# Mutating an antibody Fv against a DUF4325 domain-containing protein

Our target was a DUF4325 domain-containing protein: MLIKLFEMYNTDILGTRYEGEKLRIILKKYLENTKDIIYIDFNNINVVTHSFLDQAVGTLFSEYGPIVFKRIKFKNAQNSVKSIGKLIKIDRVRDFIFKPDKYAYKKVPLHILNHFKSNYHRI

The starting Fv, numbered sequentially along each chain, was: VH: QVQLVQSGAEVKKPGASVKVSCKASGYSVNVLVANWVRQATGQGLEWMGGMFALFDLIGYAQKFQGRVTMTTNTAISTAYMELSSLRSEDTAVYYCVRTVFGVIGGDDFAFLDPWGQGTLVTVSS VL: QSVLTQPPSASGTPGQRVTISCSGSSSDLDRYTLSWYQQLPGTAPKLLIYSANKRASGVPDRFSGSKSGTSASLAIGGLQSEDEADYYCAAIPFSNLLATVFGGGTRLTVL

Predicted structure:
């Protein structure tokens, strides 16, 4: 499954949460209705902001948890885009590990959540 | 209780590859950060890389980038580290070790426990 | 590159208090959590201290740790002959929980 951002937006700059929300809706539809890996193609995209990627992908992690990183992959992303994606990933992974109750994750198996919840007051 | 049991000692020639296994009991490898750490005789501990299969995350130390590959087989709760293009200076004991996460009194923490027993890899001509 | 610096050796006599330092470069680490490991000859490292100052289960209370800024200390009070070992500090950055930086290690000799 391939989503070509330049064909979707007809621009090389993706900067807003409004633009991110459009992608988020499409990604959510595929996450819920398929099991395929979803590739986001950044070919011909020169600028992507944190706000765009956080709205499109970061907020999906808050809803679905780790499966977002397994099923949503980047293609043809410049180093600046990869760096922003890494920052979003670091923040969400840290919250999942140390704040497992921060979000009501929809599709995380309970034994996984309970593993990280059991680390409270451990040792 | 979690235990990490590693594969046995290996003798290799320069230019070969070695693949060390680390079987976890007590937890799924999926929820562990599995680390690989090596120690040459009389030398210090050297972090090589880590893997967090739950998130499809892998991180390699810069020194080993391009020579090391870390994988897991979740069905048998086993982590693997493969080091290629071996040289004599790769002679070391190789440890697997789990990262443990926790929160006490609002303090987030992590540490390395338990350690595997170690695997001696000897690279000699 | 991130480096944790420890003195290469330390010594004391039985009953003394010994302190081992661990100093880091701050340029590559934003925030991290610190731990200390004891390695007896011929064995794997063993966790002593986590979260800079908390003792692992089964570790005697004569072992203690502290941290200030990017510097940390392991203290061993009431030194005993079985404390002769190599000691390592380690830092795990919260910005990359997969990574670990080890200090160079300190060989403690009990005279």
């Amino acid at each position: 499954m391939l989503i070509k951002l330049f064909e979707m937006y007809n621009t090389d700059i993706l900067g807003t949460r409004y633009e991110g929300e459009k992608l988020r809706i499409i990604l959510k539809k595929y996450l819920e209705n398929t099991k395929d890996i979803i590739y986001i193609d950044f070919n011909n995209i020169n600028v992507v902001t944190h706000s765009f990627l956080d709205q499109a992908v970061g907020t999906l992690f808050s809803e679905y948890g780790p499966i977002v990183f397994k099923r949503i992959k980047f293609k043809n992303a410049q180093n600046s885009v990869k760096s922003i994606g890494k920052l979003i990933k670091i923040d969400r992974v840290r919250d999942f590990i140390f704040k497992p109750d921060k979000y009501a994750y929809k599709k995380v198996p309970l034994h996984i959540l309970n593993h990280f919840k059991s680390n409270y007051h451990r040792i | 209780q979690v235990q990490l049991v590693q594969s046995g000692a290996e003798v290799k020639k320069p230019g070969a590859s070695v693949k060390v296994s680390c079987k976890a009991s007590g937890y799924s490898v999926n929820v562990l950060v599995a680390n690989w750490v090596r120690q040459a005789t009389g030398q210090g501990l050297e972090w090589m890389g880590g893997m967090f299969a739950l998130f499809d995350l892998i991180g390699y130390a810069q020194k080993f980038q391009g020579r090391v590959t870390m994988t897991t087989n979740t069905a048998i709760s086993t982590a693997y580290m493969e080091l290629s293009s071996l040289r004599s200076e790769d002679t070391a004991v190789y440890y697997c070790v789990r990262t443990v996460f926790g929160v006490i009194g609002g303090d987030d923490f992590a540490f390395l426990d338990p350690w595997g027993q170690g695997t001696l890899v000897t690279v000699s001509s | 590159q991130s480096v944790l610096t420890q003195p290469p050796s330390a010594s004391g006599t039985p009953g003394q208090r010994v302190t081992i330092s661990c100093s880091g470069s701050s340029s590559d680490l934003d925030r991290y959590t610190l731990s200390w490991y004891q390695q007896l000859p011929g064995t794997a490292p063993k966790l002593l201290i986590y979260s800079a100052n908390k003792r692992a289960s089964g570790v005697p209370d004569r072992f203690s740790g502290s941290k200030s800024g990017t510097s940390a200390s392991l203290a061993i009070g009431g030194l005993q002959s079985e404390d002769e070992a190599d000691y390592y500090c380690a830092a795990i950055p919260f910005s990359n929980l997969l990574a670990t930086v080890f200090g160079g290690g300190t060989r403690l000799t009990v005279l």

All the structures and binding effects here were computed, not measured.

## The heavy-chain loops

The first design changed G to I at position H:102 and Y to V at position L:50 (H: and L: mark the binder's heavy and light chains; target residues have no prefix). Carrying both, the modelled complex appeared more stable than the start, and this became the parent. The glycine in CDR-H3 had only grazed F98 and N119, whereas isoleucine lay against N119 and H121. Position L:50 gave up I123. Elsewhere, H:D108 lost its salt bridge to R94, while L:Y32 gained a hydrogen bond to R94 and contact with F98. The new packing may have helped, but we cannot credit either mutation alone.

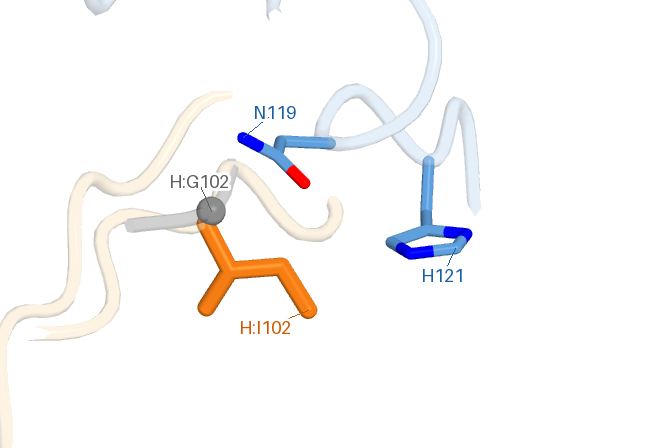
G to I at position H:102, with the old side chain gray, the new one orange, and target residues N119 and H121 blue. The close-ups each come from a single predicted structure, whose polar contacts are dashed; only those that persist from model to model count as bonds in the text.

Next, V to I at position H:31 and L to N at position H:57 left the predicted hold on the target looser than the parent's. Both kept their partners, H115 and K89 respectively, so the local contacts explained little. Farther away, L:Y32 lost its hydrogen bond to R94.

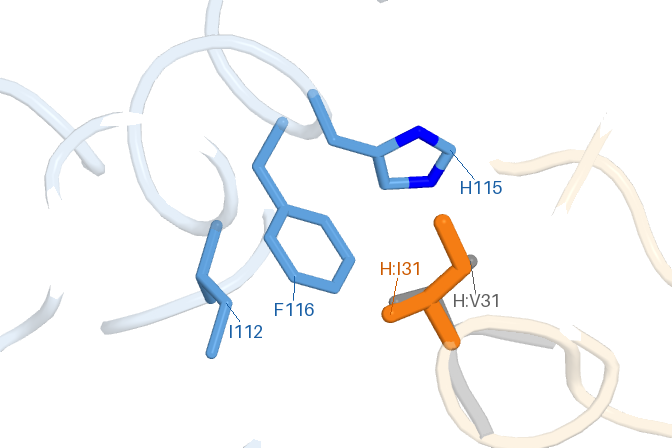
V to I at position H:31, near target I112, H115 and F116.

Then came L to A at position H:57 with F to S at position H:101, which greatly weakened predicted affinity. No reliable pose emerged. In the parent, H:L57 had rested on K89 and H:F101 on I97 and F98, so shrinking both presumably removed important nonpolar surface.

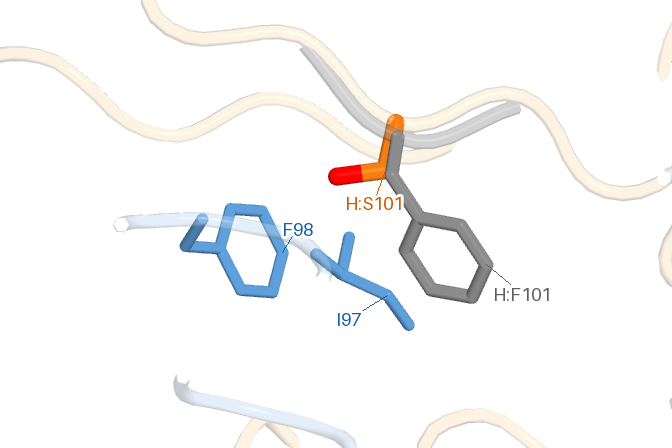
F to S at position H:101, laid onto the parent's pose beside target I97 and F98.

With D to Y at position H:56 and I to F at position H:102, the modelled complex appeared less stable than the parent. Tyrosine touched I67 and K70 but, being neutral, could not replace the aspartate's salt bridges to K70 and K73. Phenylalanine, despite its size, lost the isoleucine's packing and merely brushed F98 and N119. Either loss could have mattered.

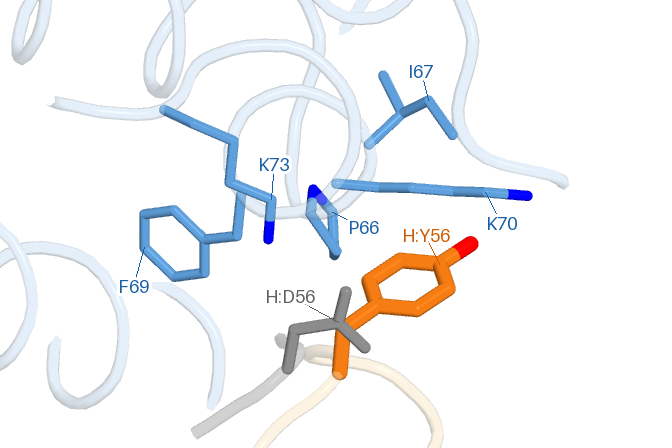
D to Y at position H:56, with target I67, K70 and K73.

## Around the target's R94, F98 and H121

Changing D to E at position H:108 and Y to E at position L:32 loosened the predicted hold. The longer H:E108 reached R94 for a salt bridge and stayed against F98, but L:E32 made no lasting contact, and L:F94 lost its backbone hydrogen bond to R94. Apparently the new charge pair did not repay those losses.

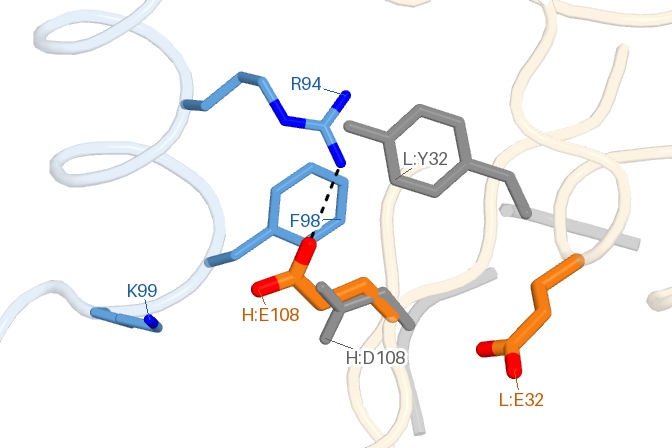
D to E at position H:108 and Y to E at position L:32, near target R94, F98 and K99.

What about L to Y at position H:57 with F to L at position H:101? Predicted affinity fell. Tyrosine extended from K89 onto I90 and V93. Leucine still met I97 and F98, but the backbone hydrogen bond to N119 disappeared, as did the contacts of L:Y32 with F98 and L:L97 with I97. A wider footprint in one place seemingly could not offset disruption in another.

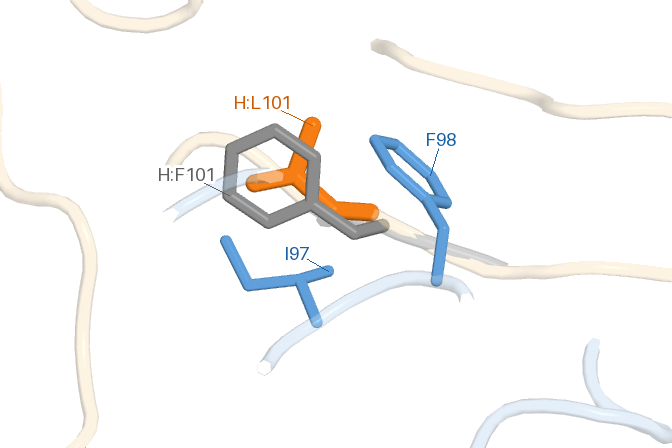
F to L at position H:101, beside target I97 and F98.

Carrying G to E at position H:105 and D to P at position H:108, the complex was computed to be less stable than the parent. Proline kept contact with F98, but the glycine's backbone hydrogen bond with H121 was gone, and L:Y32 let go of R94 and F98. Replacing flexible glycine and adding rigid proline may have reshaped the loop.

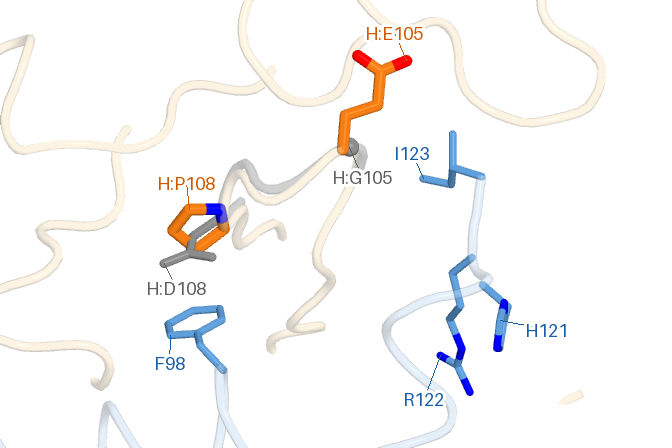
G to E at position H:105 and D to P at position H:108, with target F98, H121, R122 and I123.

Together, F to S at position H:101 and N to D at position L:96 left the expected hold far looser. Serine touched F98 but no longer I97, and neighboring light-chain contacts with R94, I97 and F98 fell away. Position L:96 lost only glancing contact with K86 and I90. That made the missing ring the likelier cause, although the added charge could have contributed.

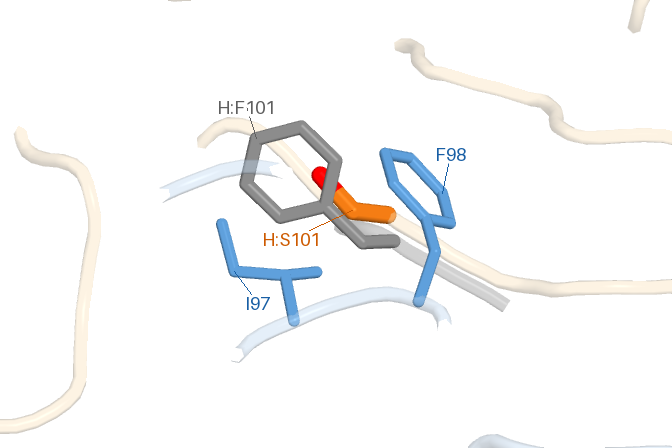
F to S at position H:101, with target I97 and F98.

As for L to R at position H:57 with L to F at position L:97, predicted affinity dropped sharply. There was no trustworthy pose to explain why. Arginine might have been repelled by K89, and phenylalanine might have crowded the spot where L:L97 had fitted against V93, R94 and I97.

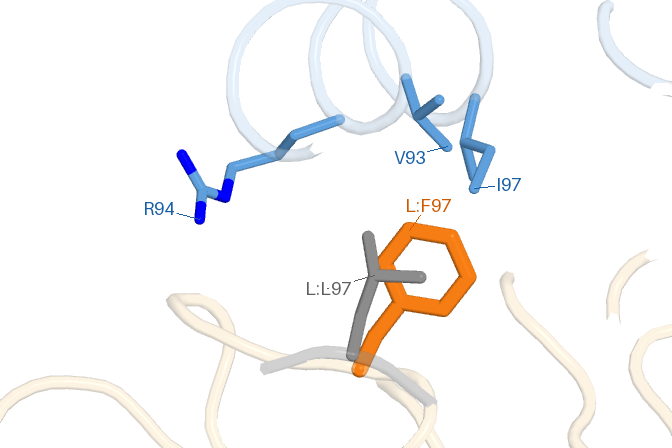
L to F at position L:97, placed on the parent's pose near target V93, R94 and I97.

With V to A at position H:103 and G to L at position H:105, the modelled complex appeared much less stable. Valine had packed against F98 and Y120 while its backbone paired with those of N119 and H121. Alanine retained only F98, and H:L105 lost the glycine's bond to H121. This suggested that even backbone pairing depended on which side chains the loop carried.

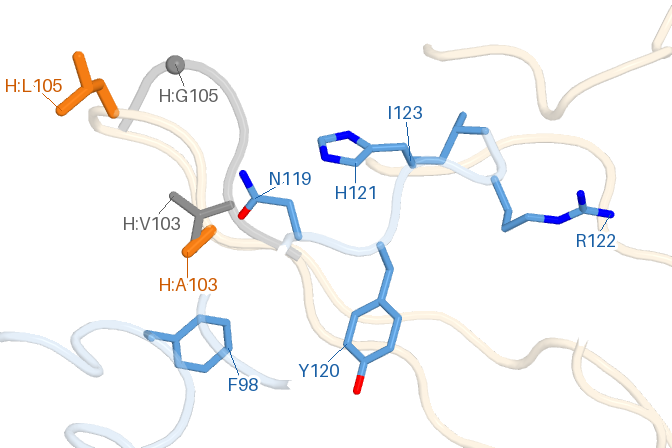
V to A at position H:103 and G to L at position H:105, alongside target F98 and N119 through I123.

Swapping F to Y at position H:101 and Y to F at position L:32 loosened the predicted grip. Here one ring gained a hydroxyl and another lost one. H:Y101 preserved the phenylalanine's contacts, while L:F32 stayed on F98 but could no longer hydrogen-bond to R94. That bond was a plausible cause, though a cost from the new hydroxyl remained possible.

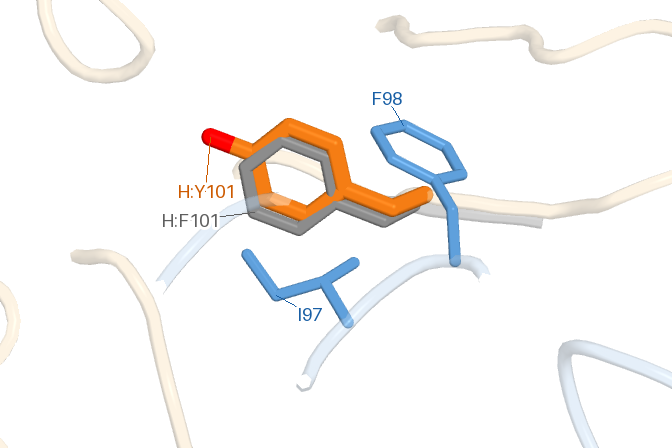
F to Y at position H:101, next to target I97 and F98.

## The CDR-H1 and CDR-H2 side, together with CDR-H3

Pairing D to R at position H:56 with F to Y at position H:101 severely weakened computed affinity, and the binder could not be placed with confidence. Arginine would have brought positive charge toward K70 and K73. Like the earlier tyrosine at H:56, it hinted that those lysines favored an acidic partner, though neither mutation was tested alone.

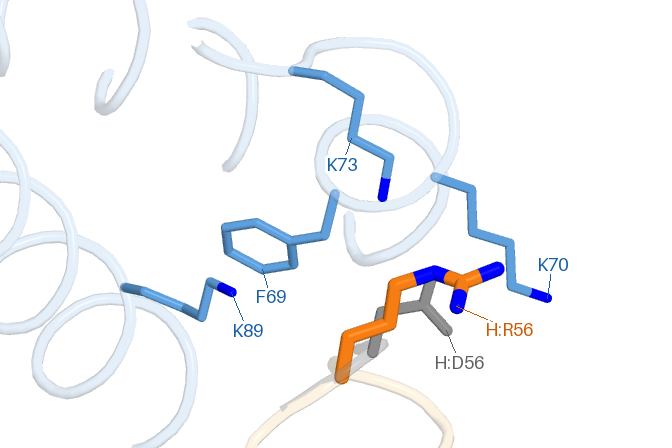
D to R at position H:56, overlaid on the parent's pose with target F69, K70, K73 and K89.

Carrying L to Y at position H:32 and I to S at position H:58, the modelled complex appeared more stable, and this design became the new parent. Neither original residue had made steady contact, nor did the serine. The tyrosine, however, settled against H115, while H:Y27 lost its contact there. Perhaps an aromatic ring met that histidine better from H:32, although the serine could have helped indirectly.

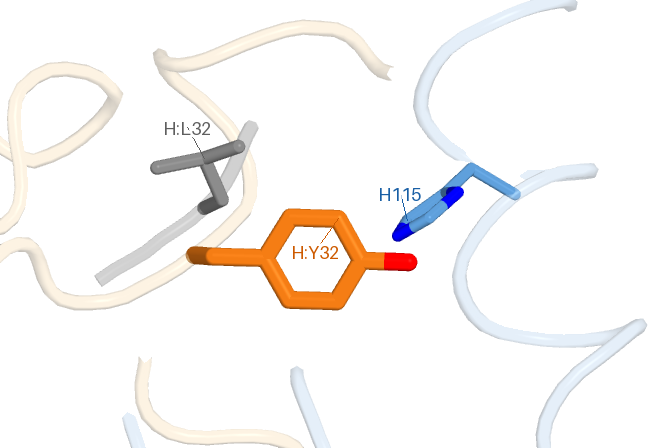
L to Y at position H:32, beside target H115.

On this new parent, F to L at position H:101 and G to F at position H:105 left the predicted hold much looser. Leucine only skimmed I97 and N119, and H:F105 lost the backbone bond to H121. Between them, H:I102 came off N119, H:V103 lost its bond to H121, and H:I104 lost its packing there. Much of CDR-H3 seemed to have peeled away.

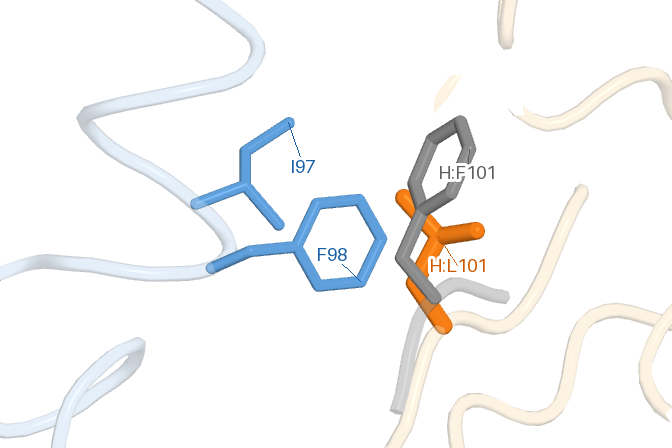
F to L at position H:101, near target I97 and F98.

For F to Y at position H:55 with V to T at position H:103, the prediction was far weaker affinity. Tyrosine stayed among F61, P66, V93 and F96, trading F69 for F116 and adding a backbone bond to K89, but H:A53 lost its bond to K70 and H:L54 left P66. Threonine, though shaped like valine, lost Y120 and the backbone pairing, and hardly reached F98. Both mutations put hydroxyls into largely nonpolar surroundings, a likely cost.

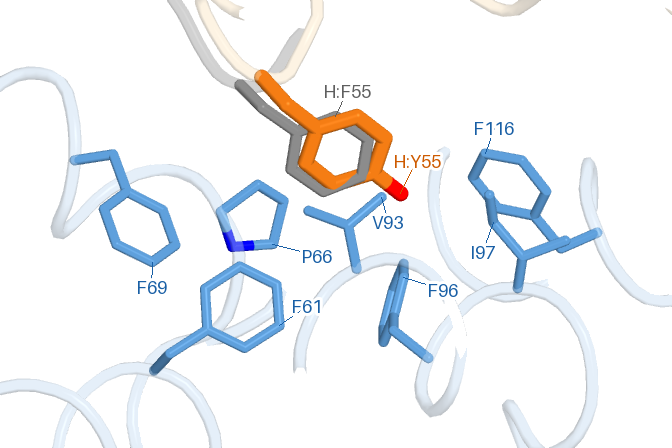
F to Y at position H:55, among target F61, P66, F69, V93, F96 and F116.

## The interface as a whole

The best design by predicted binding was: VH: QVQLVQSGAEVKKPGASVKVSCKASGYSVNVYVANWVRQATGQGLEWMGGMFALFDLSGYAQKFQGRVTMTTNTAISTAYMELSSLRSEDTAVYYCVRTVFIVIGGDDFAFLDPWGQGTLVTVSS VL: QSVLTQPPSASGTPGQRVTISCSGSSSDLDRYTLSWYQQLPGTAPKLLIVSANKRASGVPDRFSGSKSGTSASLAIGGLQSEDEADYYCAAIPFSNLLATVFGGGTRLTVL

It carried G to I at position H:102, Y to V at position L:50, L to Y at position H:32 and I to S at position H:58. It was predicted to bind better than the start, with a confidently modelled interface.

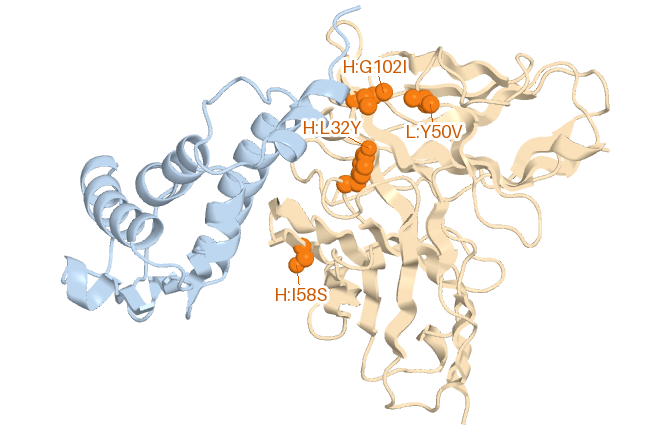
The whole final complex, with the target pale blue, the binder pale orange, and side chains that differ from the start as orange spheres.

So what did this target want? Because mutations came in pairs, each preference remained an inference. The predictions favored phenylalanine at H:55, in the hydrophobic patch around F61 and F96, and at H:101, against I97 and F98, with nonpolar support from H:F52, H:L54, H:L57 and L:L97. Along the target's N119 to H121 stretch, they favored isoleucine at H:102 for packing, and valine at H:103 and glycine at H:105 for backbone pairing. They also favored aspartate at H:56 facing K70 and K73, tyrosine at L:32 spanning R94 and F98, and tyrosine at H:32 against H115.

They argued against shrinking H:F101, adding polarity to the hydrophobic anchors, giving H:105 a larger residue, removing or reversing the charge at H:56, and taking the hydroxyl from L:Y32.